# Substitutions in a nanobody against an anti-sigma factor antagonist

Our target was an anti-sigma factor antagonist from Eubacteriales.

Target sequence: MLELQTIVKGTDRMIELIGELDIATVDKFKTSVEEARQGATALILNMEKLSFVDSTGVGGLLNVIKSLKNDNIDVKIRNLSAEVYEVFDLLGLPMLLGREVFEQRE

Starting nanobody: EVQLVESGGGLVQAGESLRLSCAASGSISSAQFLGWYRQPPGKQREGVAAITSDGRLYYAESVKGRFAISKANAKNTVYLQMNSLRPEDTAVYYCKVYIGSRVYWGQGTQVTVSS

The two are predicted to dock like this:
Amino acid sequence: MLELQTIVKGTDRMIELIGELDIATVDKFKTSVEEARQGATALILNMEKLSFVDSTGVGGLLNVIKSLKNDNIDVKIRNLSAEVYEVFDLLGLPMLLGREVFEQRE
Amino acid sequence: EVQLVESGGGLVQAGESLRLSCAASGSISSAQFLGWYRQPPGKQREGVAAITSDGRLYYAESVKGRFAISKANAKNTVYLQMNSLRPEDTAVYYCKVYIGSRVYWGQGTQVTVSS
């Protein structure tokens, strides 16, 4: 299950991801980002409450972030737990996206 | 504080199997992440397989279906079963453990797969 909450401030967006990003939820995530990106110059994915990802969820995240960057939207991932970061690292996400996408975590 | 020693590497022919072991000097039962990485000749180190604290398994696409990660908490050991080996699997294999807010790496074991 994935719950998404979007906060809009001018051209800034923050999407809070709550729960699991996986094969069952990745389409809901993509739809929420597509709605939130309208009119945005910056988008923050707050992953404080993201508890799990699978490889399909990581793939969907990769595609979404690359699409946002292609449209010159500044995208950041914030508050990612160390355990979930290690999964991202195993799957190569920081290398593919650039480490600058990841705030507050090394 | 935790030391990791890999073993089980060697020279094998394509299509053969190897089993790698990573022995930890302390308990791994509370580790948040247990994983295998590899560094092919002249390339950056890359992820291979992992177990997270909830027991879920992760694999790089290039090894899915051929490699299997497992652990034996009672022996403080992480394993990597490597089947249907290919020359491109040639690399130094490292285990990685994230526990107690720290990352630990082993020194690596060489796997060489000849055609």

Every structure and every shift in binding was computed, not measured.

## 1. p.Tyr58Val

We began with p.Tyr58Val in the binder's CDR2, numbering sequentially along each chain. The predicted verdict was an improved binder. Tyrosine had rested against target Phe52 and Val87 and hydrogen-bonded to the backbone of target Val53. Valine gave up that bond, kept both packing partners and added target Leu90 and Leu91, suggesting that a compact side chain settled better into this hydrophobic patch. Binder Phe33 and Thr52 also gained packing, and binder Asp54 no longer sat near the like charge of target Glu83. This became the working design.

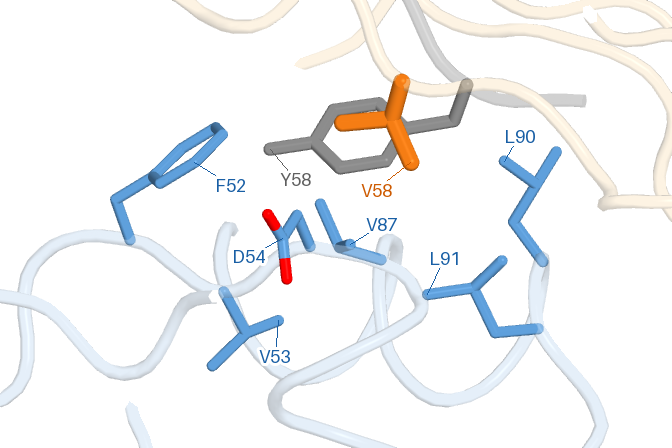
The p.Tyr58Val site, with the old side chain gray, the new one orange, and target residues including Phe52, Val87, Leu90 and Leu91 blue. Dashes in these pictures mark polar contacts in a single prediction; the discussion ignores those that don't recur across predictions.

## 2. p.Arg56Leu

With p.Arg56Leu in CDR2, predicted binding went down against the working design. Arginine had done two jobs, forming a salt bridge with target Glu20 and leaning on target Phe52. Uncharged leucine could do only the second, and binder Thr52 also lost touch with that ring.

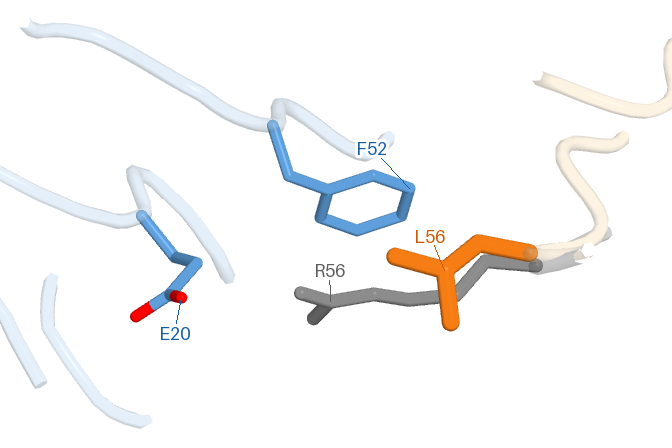
The p.Arg56Leu site beside target Glu20 and Phe52.

## 3. p.Arg56Asn

In the prediction, p.Arg56Asn made the binder far less sticky toward the target. No reliable pose emerged. Short, neutral asparagine probably could replace neither arginine's charge pairing with target Glu20 nor its long surface against target Phe52.

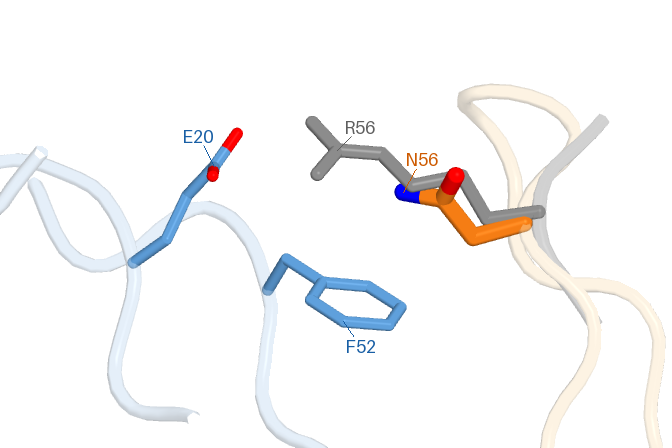
The p.Arg56Asn variant laid onto the earlier pose, with target Glu20 and Phe52.

## 4. p.Ala50Val

The model said p.Ala50Val, in CDR2, greatly weakened the interface. Alanine's methyl group had sat against target Leu90, whereas the valine variant could not be placed with confidence. There may have been no room for a branched side chain.

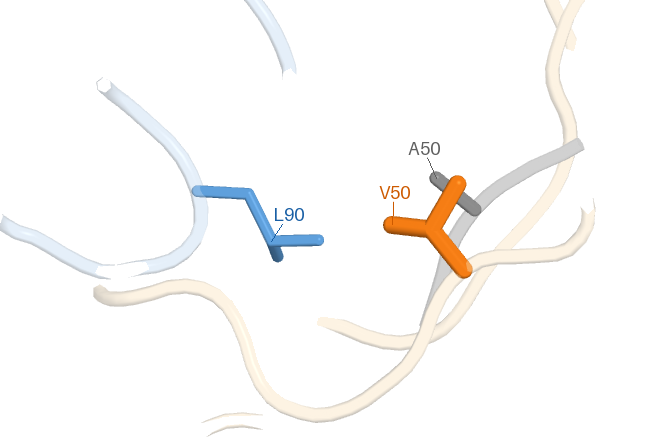
The p.Ala50Val site beside target Leu90.

## 5. p.Arg56Met

For p.Arg56Met, the computed verdict was a severely impaired binder, with no dependable pose. Methionine is long and flexible like arginine but offers target Glu20 no charge, so reach alone was apparently insufficient.

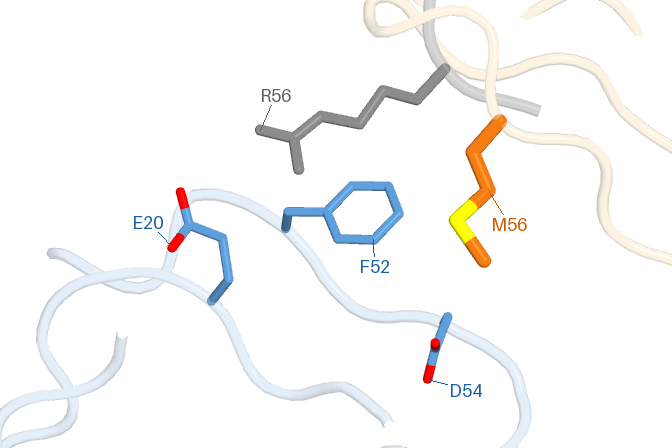
The p.Arg56Met site with target Glu20, Phe52 and Asp54.

## 6. p.Phe33Arg

With p.Phe33Arg in CDR1, predicted binding fell far below the working design's. The ring had lain against target Glu86, Val87 and Leu90. You might expect arginine to suit the glutamate, but the variant found no convincing placement. Putting a charge beside the two hydrophobic residues may have cost too much.

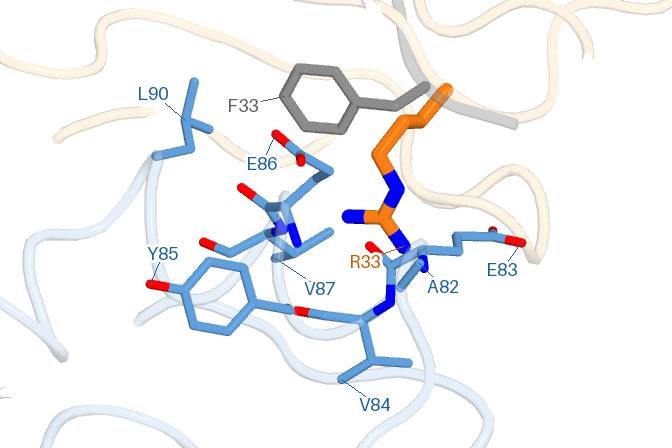
The p.Phe33Arg variant laid onto the earlier pose, with target residues including Glu86, Val87 and Leu90.

## 7. p.Val58Trp

As modelled, p.Val58Trp left the binder much less sticky. Tryptophan retained target Val87 and Leu91 and reached target Asp54, but lost target Phe52 and Leu90. Binder Arg56 lost its salt bridge, and binder Phe33 and Thr52 lost packing, as though the bulky ring had wedged the surfaces apart.

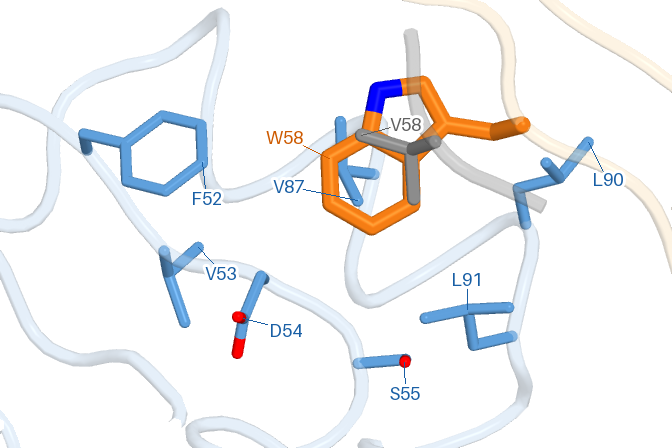
The p.Val58Trp site among target residues including Phe52, Asp54, Val87, Leu90 and Leu91.

## 8. p.Thr52Ile

According to the model, p.Thr52Ile in CDR2 strengthened the interface. Threonine had touched target Phe52; isoleucine touched both that ring and target Glu83. The larger nonpolar surface seemingly outweighed two losses at that glutamate: packing from binder Gln32 and a backbone hydrogen bond from binder Ser53. Ile52 joined Val58 in the working design.

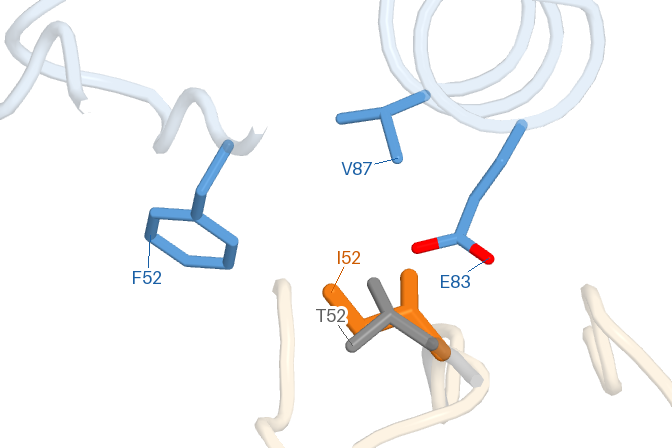
The p.Thr52Ile site with target Phe52, Glu83 and Val87.

## 9. p.Tyr98Ile

Next came p.Tyr98Ile in CDR3, and the predicted verdict was an impaired binder. Tyrosine had spanned target Ala82 and Glu86, while the shorter isoleucine reached only Glu86. Binder Ser53 regained its backbone bond, but binder Tyr37 lost its hydrogen bond to target Asp89, and binder Phe33 and Glu61 lost packing. The broad ring may have helped seat the whole face.

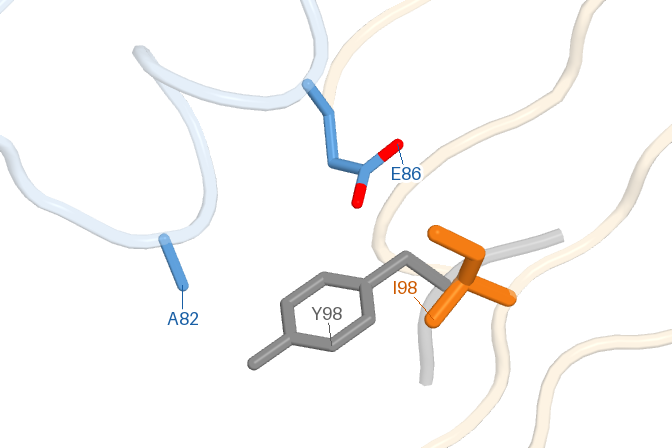
The p.Tyr98Ile site beside target Ala82 and Glu86.

## 10. p.Ser101Gly

With p.Ser101Gly, also in CDR3, computed binding dropped relative to the working design. Neither residue consistently touched the target, yet the pose changed. Glycine might have loosened the loop, but direct contacts did not explain the result.

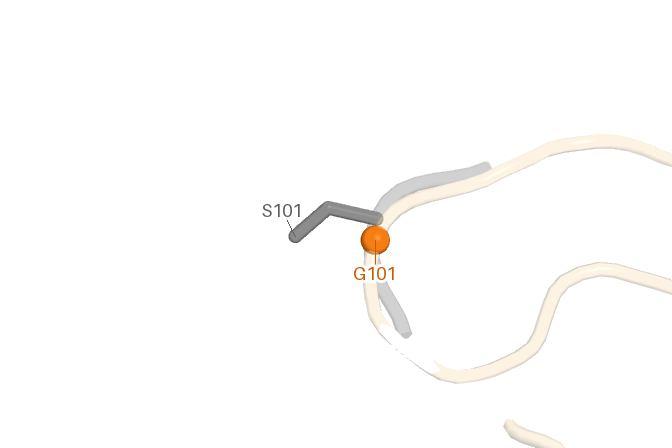
The p.Ser101Gly site, with the old binder laid onto the new pose and no target residue close enough to draw.

## 11. p.Val58Ile

In the prediction, p.Val58Ile made the binder about as sticky as before. Both side chains nestled against target Phe52, Val87, Leu90 and Leu91, so the patch appeared to tolerate one extra carbon. Binder Ser53 recovered its backbone bond, while binder Phe33, Ile52 and Glu61 shed some packing. The working design kept valine.

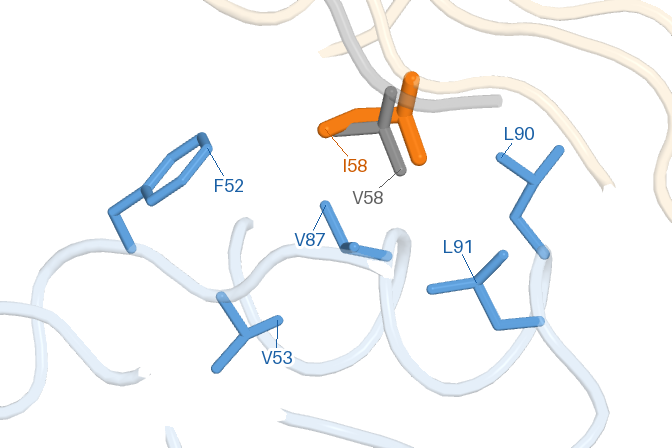
The p.Val58Ile site with target Phe52, Val53, Val87, Leu90 and Leu91.

## 12. p.Ala50Phe

The model said p.Ala50Phe sharply weakened the interface, and it offered no trustworthy pose. As with valine, hydrophobic character was not enough, probably because the space beside target Leu90 was too tight.

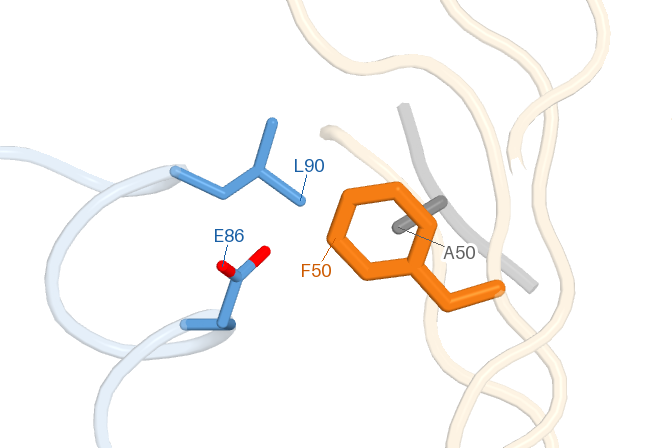
The p.Ala50Phe site beside target Glu86 and Leu90.

## 13. p.Asp54Ser

For p.Asp54Ser in CDR2, the computed verdict was an improved binder. Neither residue held a lasting target contact, so the contacts gave no explanation. One possibility was that shedding a negative charge eased longer-range repulsion from this acidic face of the target. Ser54 was carried forward with Ile52 and Val58.

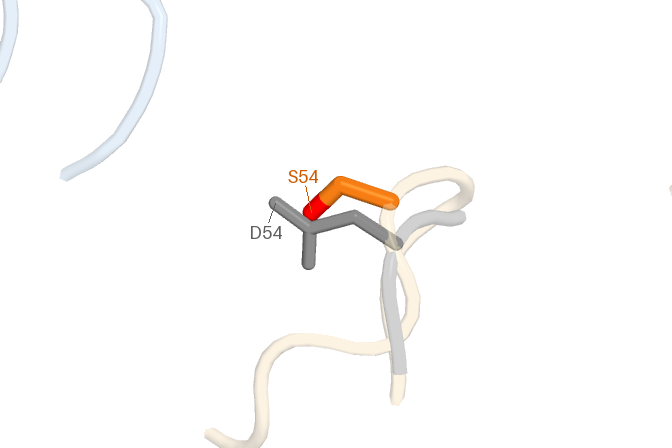
The p.Asp54Ser site, with no target residue close enough to draw.

## 14. p.Ala50Glu

With p.Ala50Glu, predicted binding fell steeply from the working design, and the pose was left unresolved. Glutamate brought both bulk and charge to where alanine had met target Leu90. Since valine and phenylalanine had also fared badly, size was the likeliest shared problem.

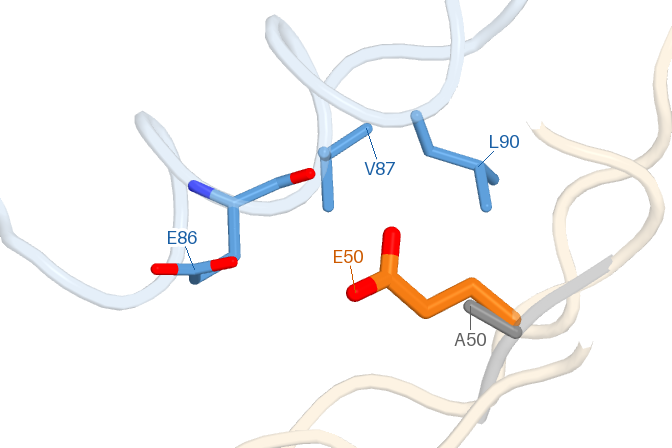
The p.Ala50Glu variant laid onto the earlier pose, with target Glu86, Val87 and Leu90.

## 15. p.Arg56Leu

Repeated on the updated working design, p.Arg56Leu again made the modelled binder less sticky. Leucine stayed against target Phe52, but the salt bridge to target Glu20 was gone. The intervening substitutions had apparently not made that charge pair dispensable.

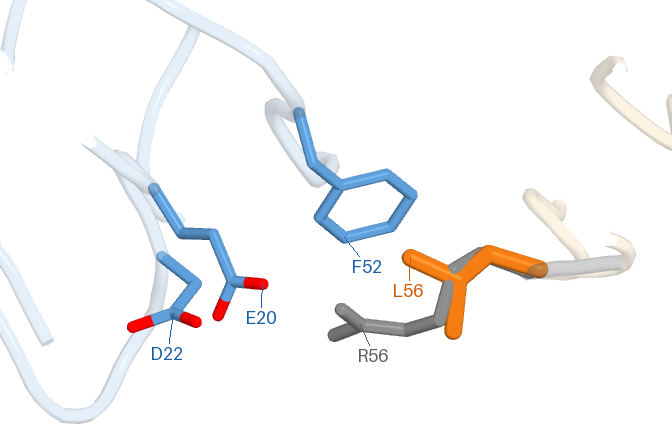
The p.Arg56Leu site with target Glu20, Asp22 and Phe52.

## 16. p.Leu57Ile

According to the model, p.Leu57Ile in CDR2 left the interface about as strong. Both isomers only grazed target Phe52, so moving the branch point presumably mattered little. Binder Gln44 lost contact with target Met95 at no evident cost. The working design kept leucine.

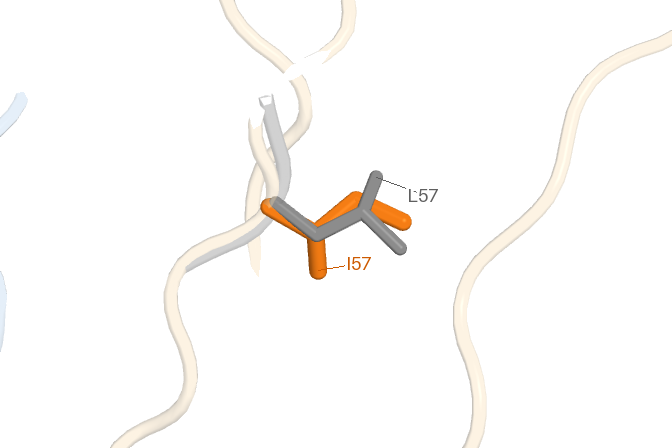
The p.Leu57Ile site, with no target residue near enough to show.

## 17. p.Val58Trp

Then p.Val58Trp returned, now alongside binder Ile52 and Ser54. The predicted verdict was a severely impaired binder, this time without a credible pose. Once more, tryptophan seemed too large for the hydrophobic patch that had accepted valine and isoleucine.

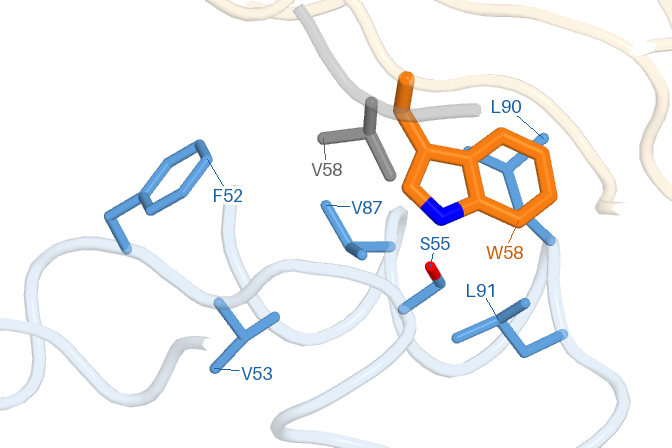
The p.Val58Trp site among target residues including Phe52, Val87, Leu90 and Leu91.

## 18. p.Val103His

With p.Val103His in CDR3, predicted binding stayed roughly flat. Valine had only brushed target Glu86, whereas histidine pressed against it and formed a hydrogen bond. That bond may merely have replaced bonds to water. The substitution was not carried forward.

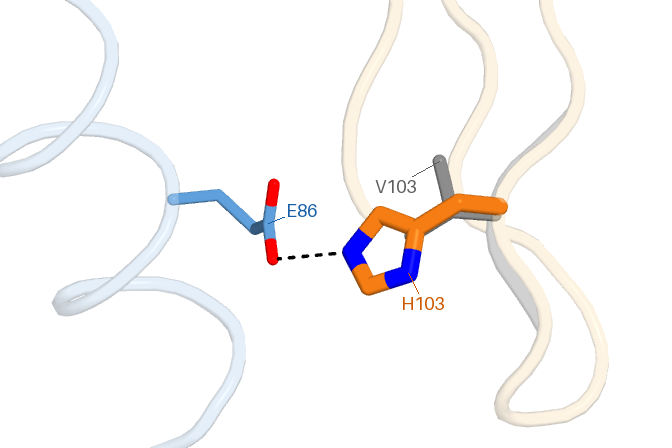
The p.Val103His site beside target Glu86.

## 19. p.Arg56Phe

As modelled, p.Arg56Phe made the binder far less sticky. The new ring still met target Phe52, but the salt bridge to target Glu20 vanished, as did the contact between binder Gln44 and target Met95. Lost charge plausibly hurt every replacement here, though it did not explain why leucine suffered least.

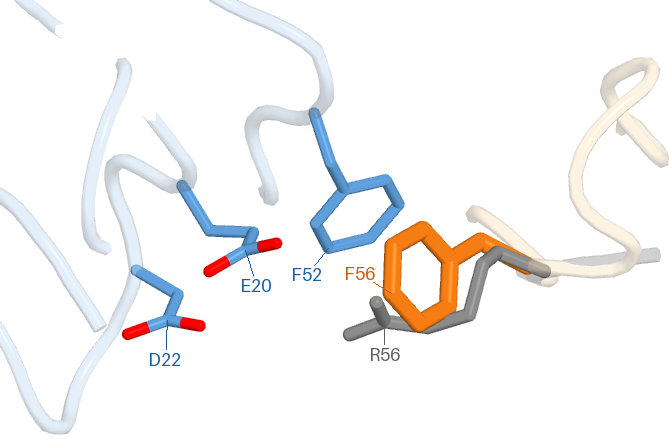
The p.Arg56Phe site with target Glu20, Asp22 and Phe52.

## What the predictions favored

The best design combined p.Thr52Ile, p.Asp54Ser and p.Tyr58Val. It was predicted to bind far better than the starting nanobody, with moderate confidence in its interface.

Final sequence: EVQLVESGGGLVQAGESLRLSCAASGSISSAQFLGWYRQPPGKQREGVAAIISSGRLVYAESVKGRFAISKANAKNTVYLQMNSLRPEDTAVYYCKVYIGSRVYWGQGTQVTVSS

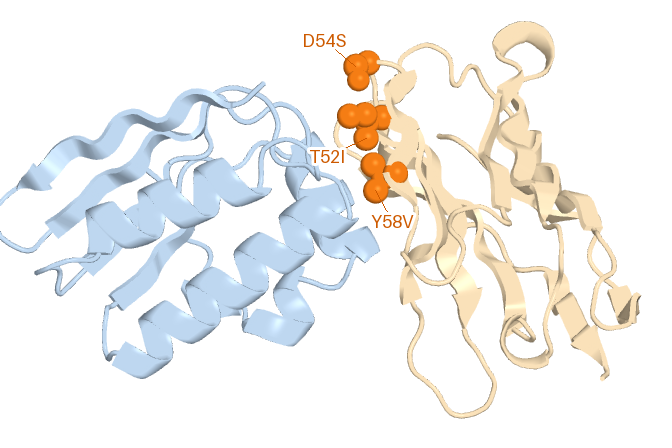
The whole final complex, with the target pale blue, the binder pale orange and the substituted side chains as orange spheres.

So what did this target want? At its hydrophobic patch of Phe52, Val87, Leu90 and Leu91, the predictions favored a close nonpolar fit. On the binder, that meant valine or isoleucine at 58, isoleucine at 52, phenylalanine at 33 and a small alanine at 50.

Around that patch, they favored partners for the target's acids. Binder Arg56 paired with target Glu20, and binder Tyr98 covered target Ala82 and Glu86. Binder Lys96 bridged to target Glu86 and Asp89, while binder Tyr37 and Ser53 hydrogen-bonded to target Asp89 and Glu83 respectively, although those three binder positions were never varied. Neutral serine was preferred to aspartate at binder position 54.

What the predictions disfavored in the binder was enlarging Ala50, placing a large aromatic ring at 58, removing the charge at 56, giving up the rings at 33 or 98, and putting glycine at 101.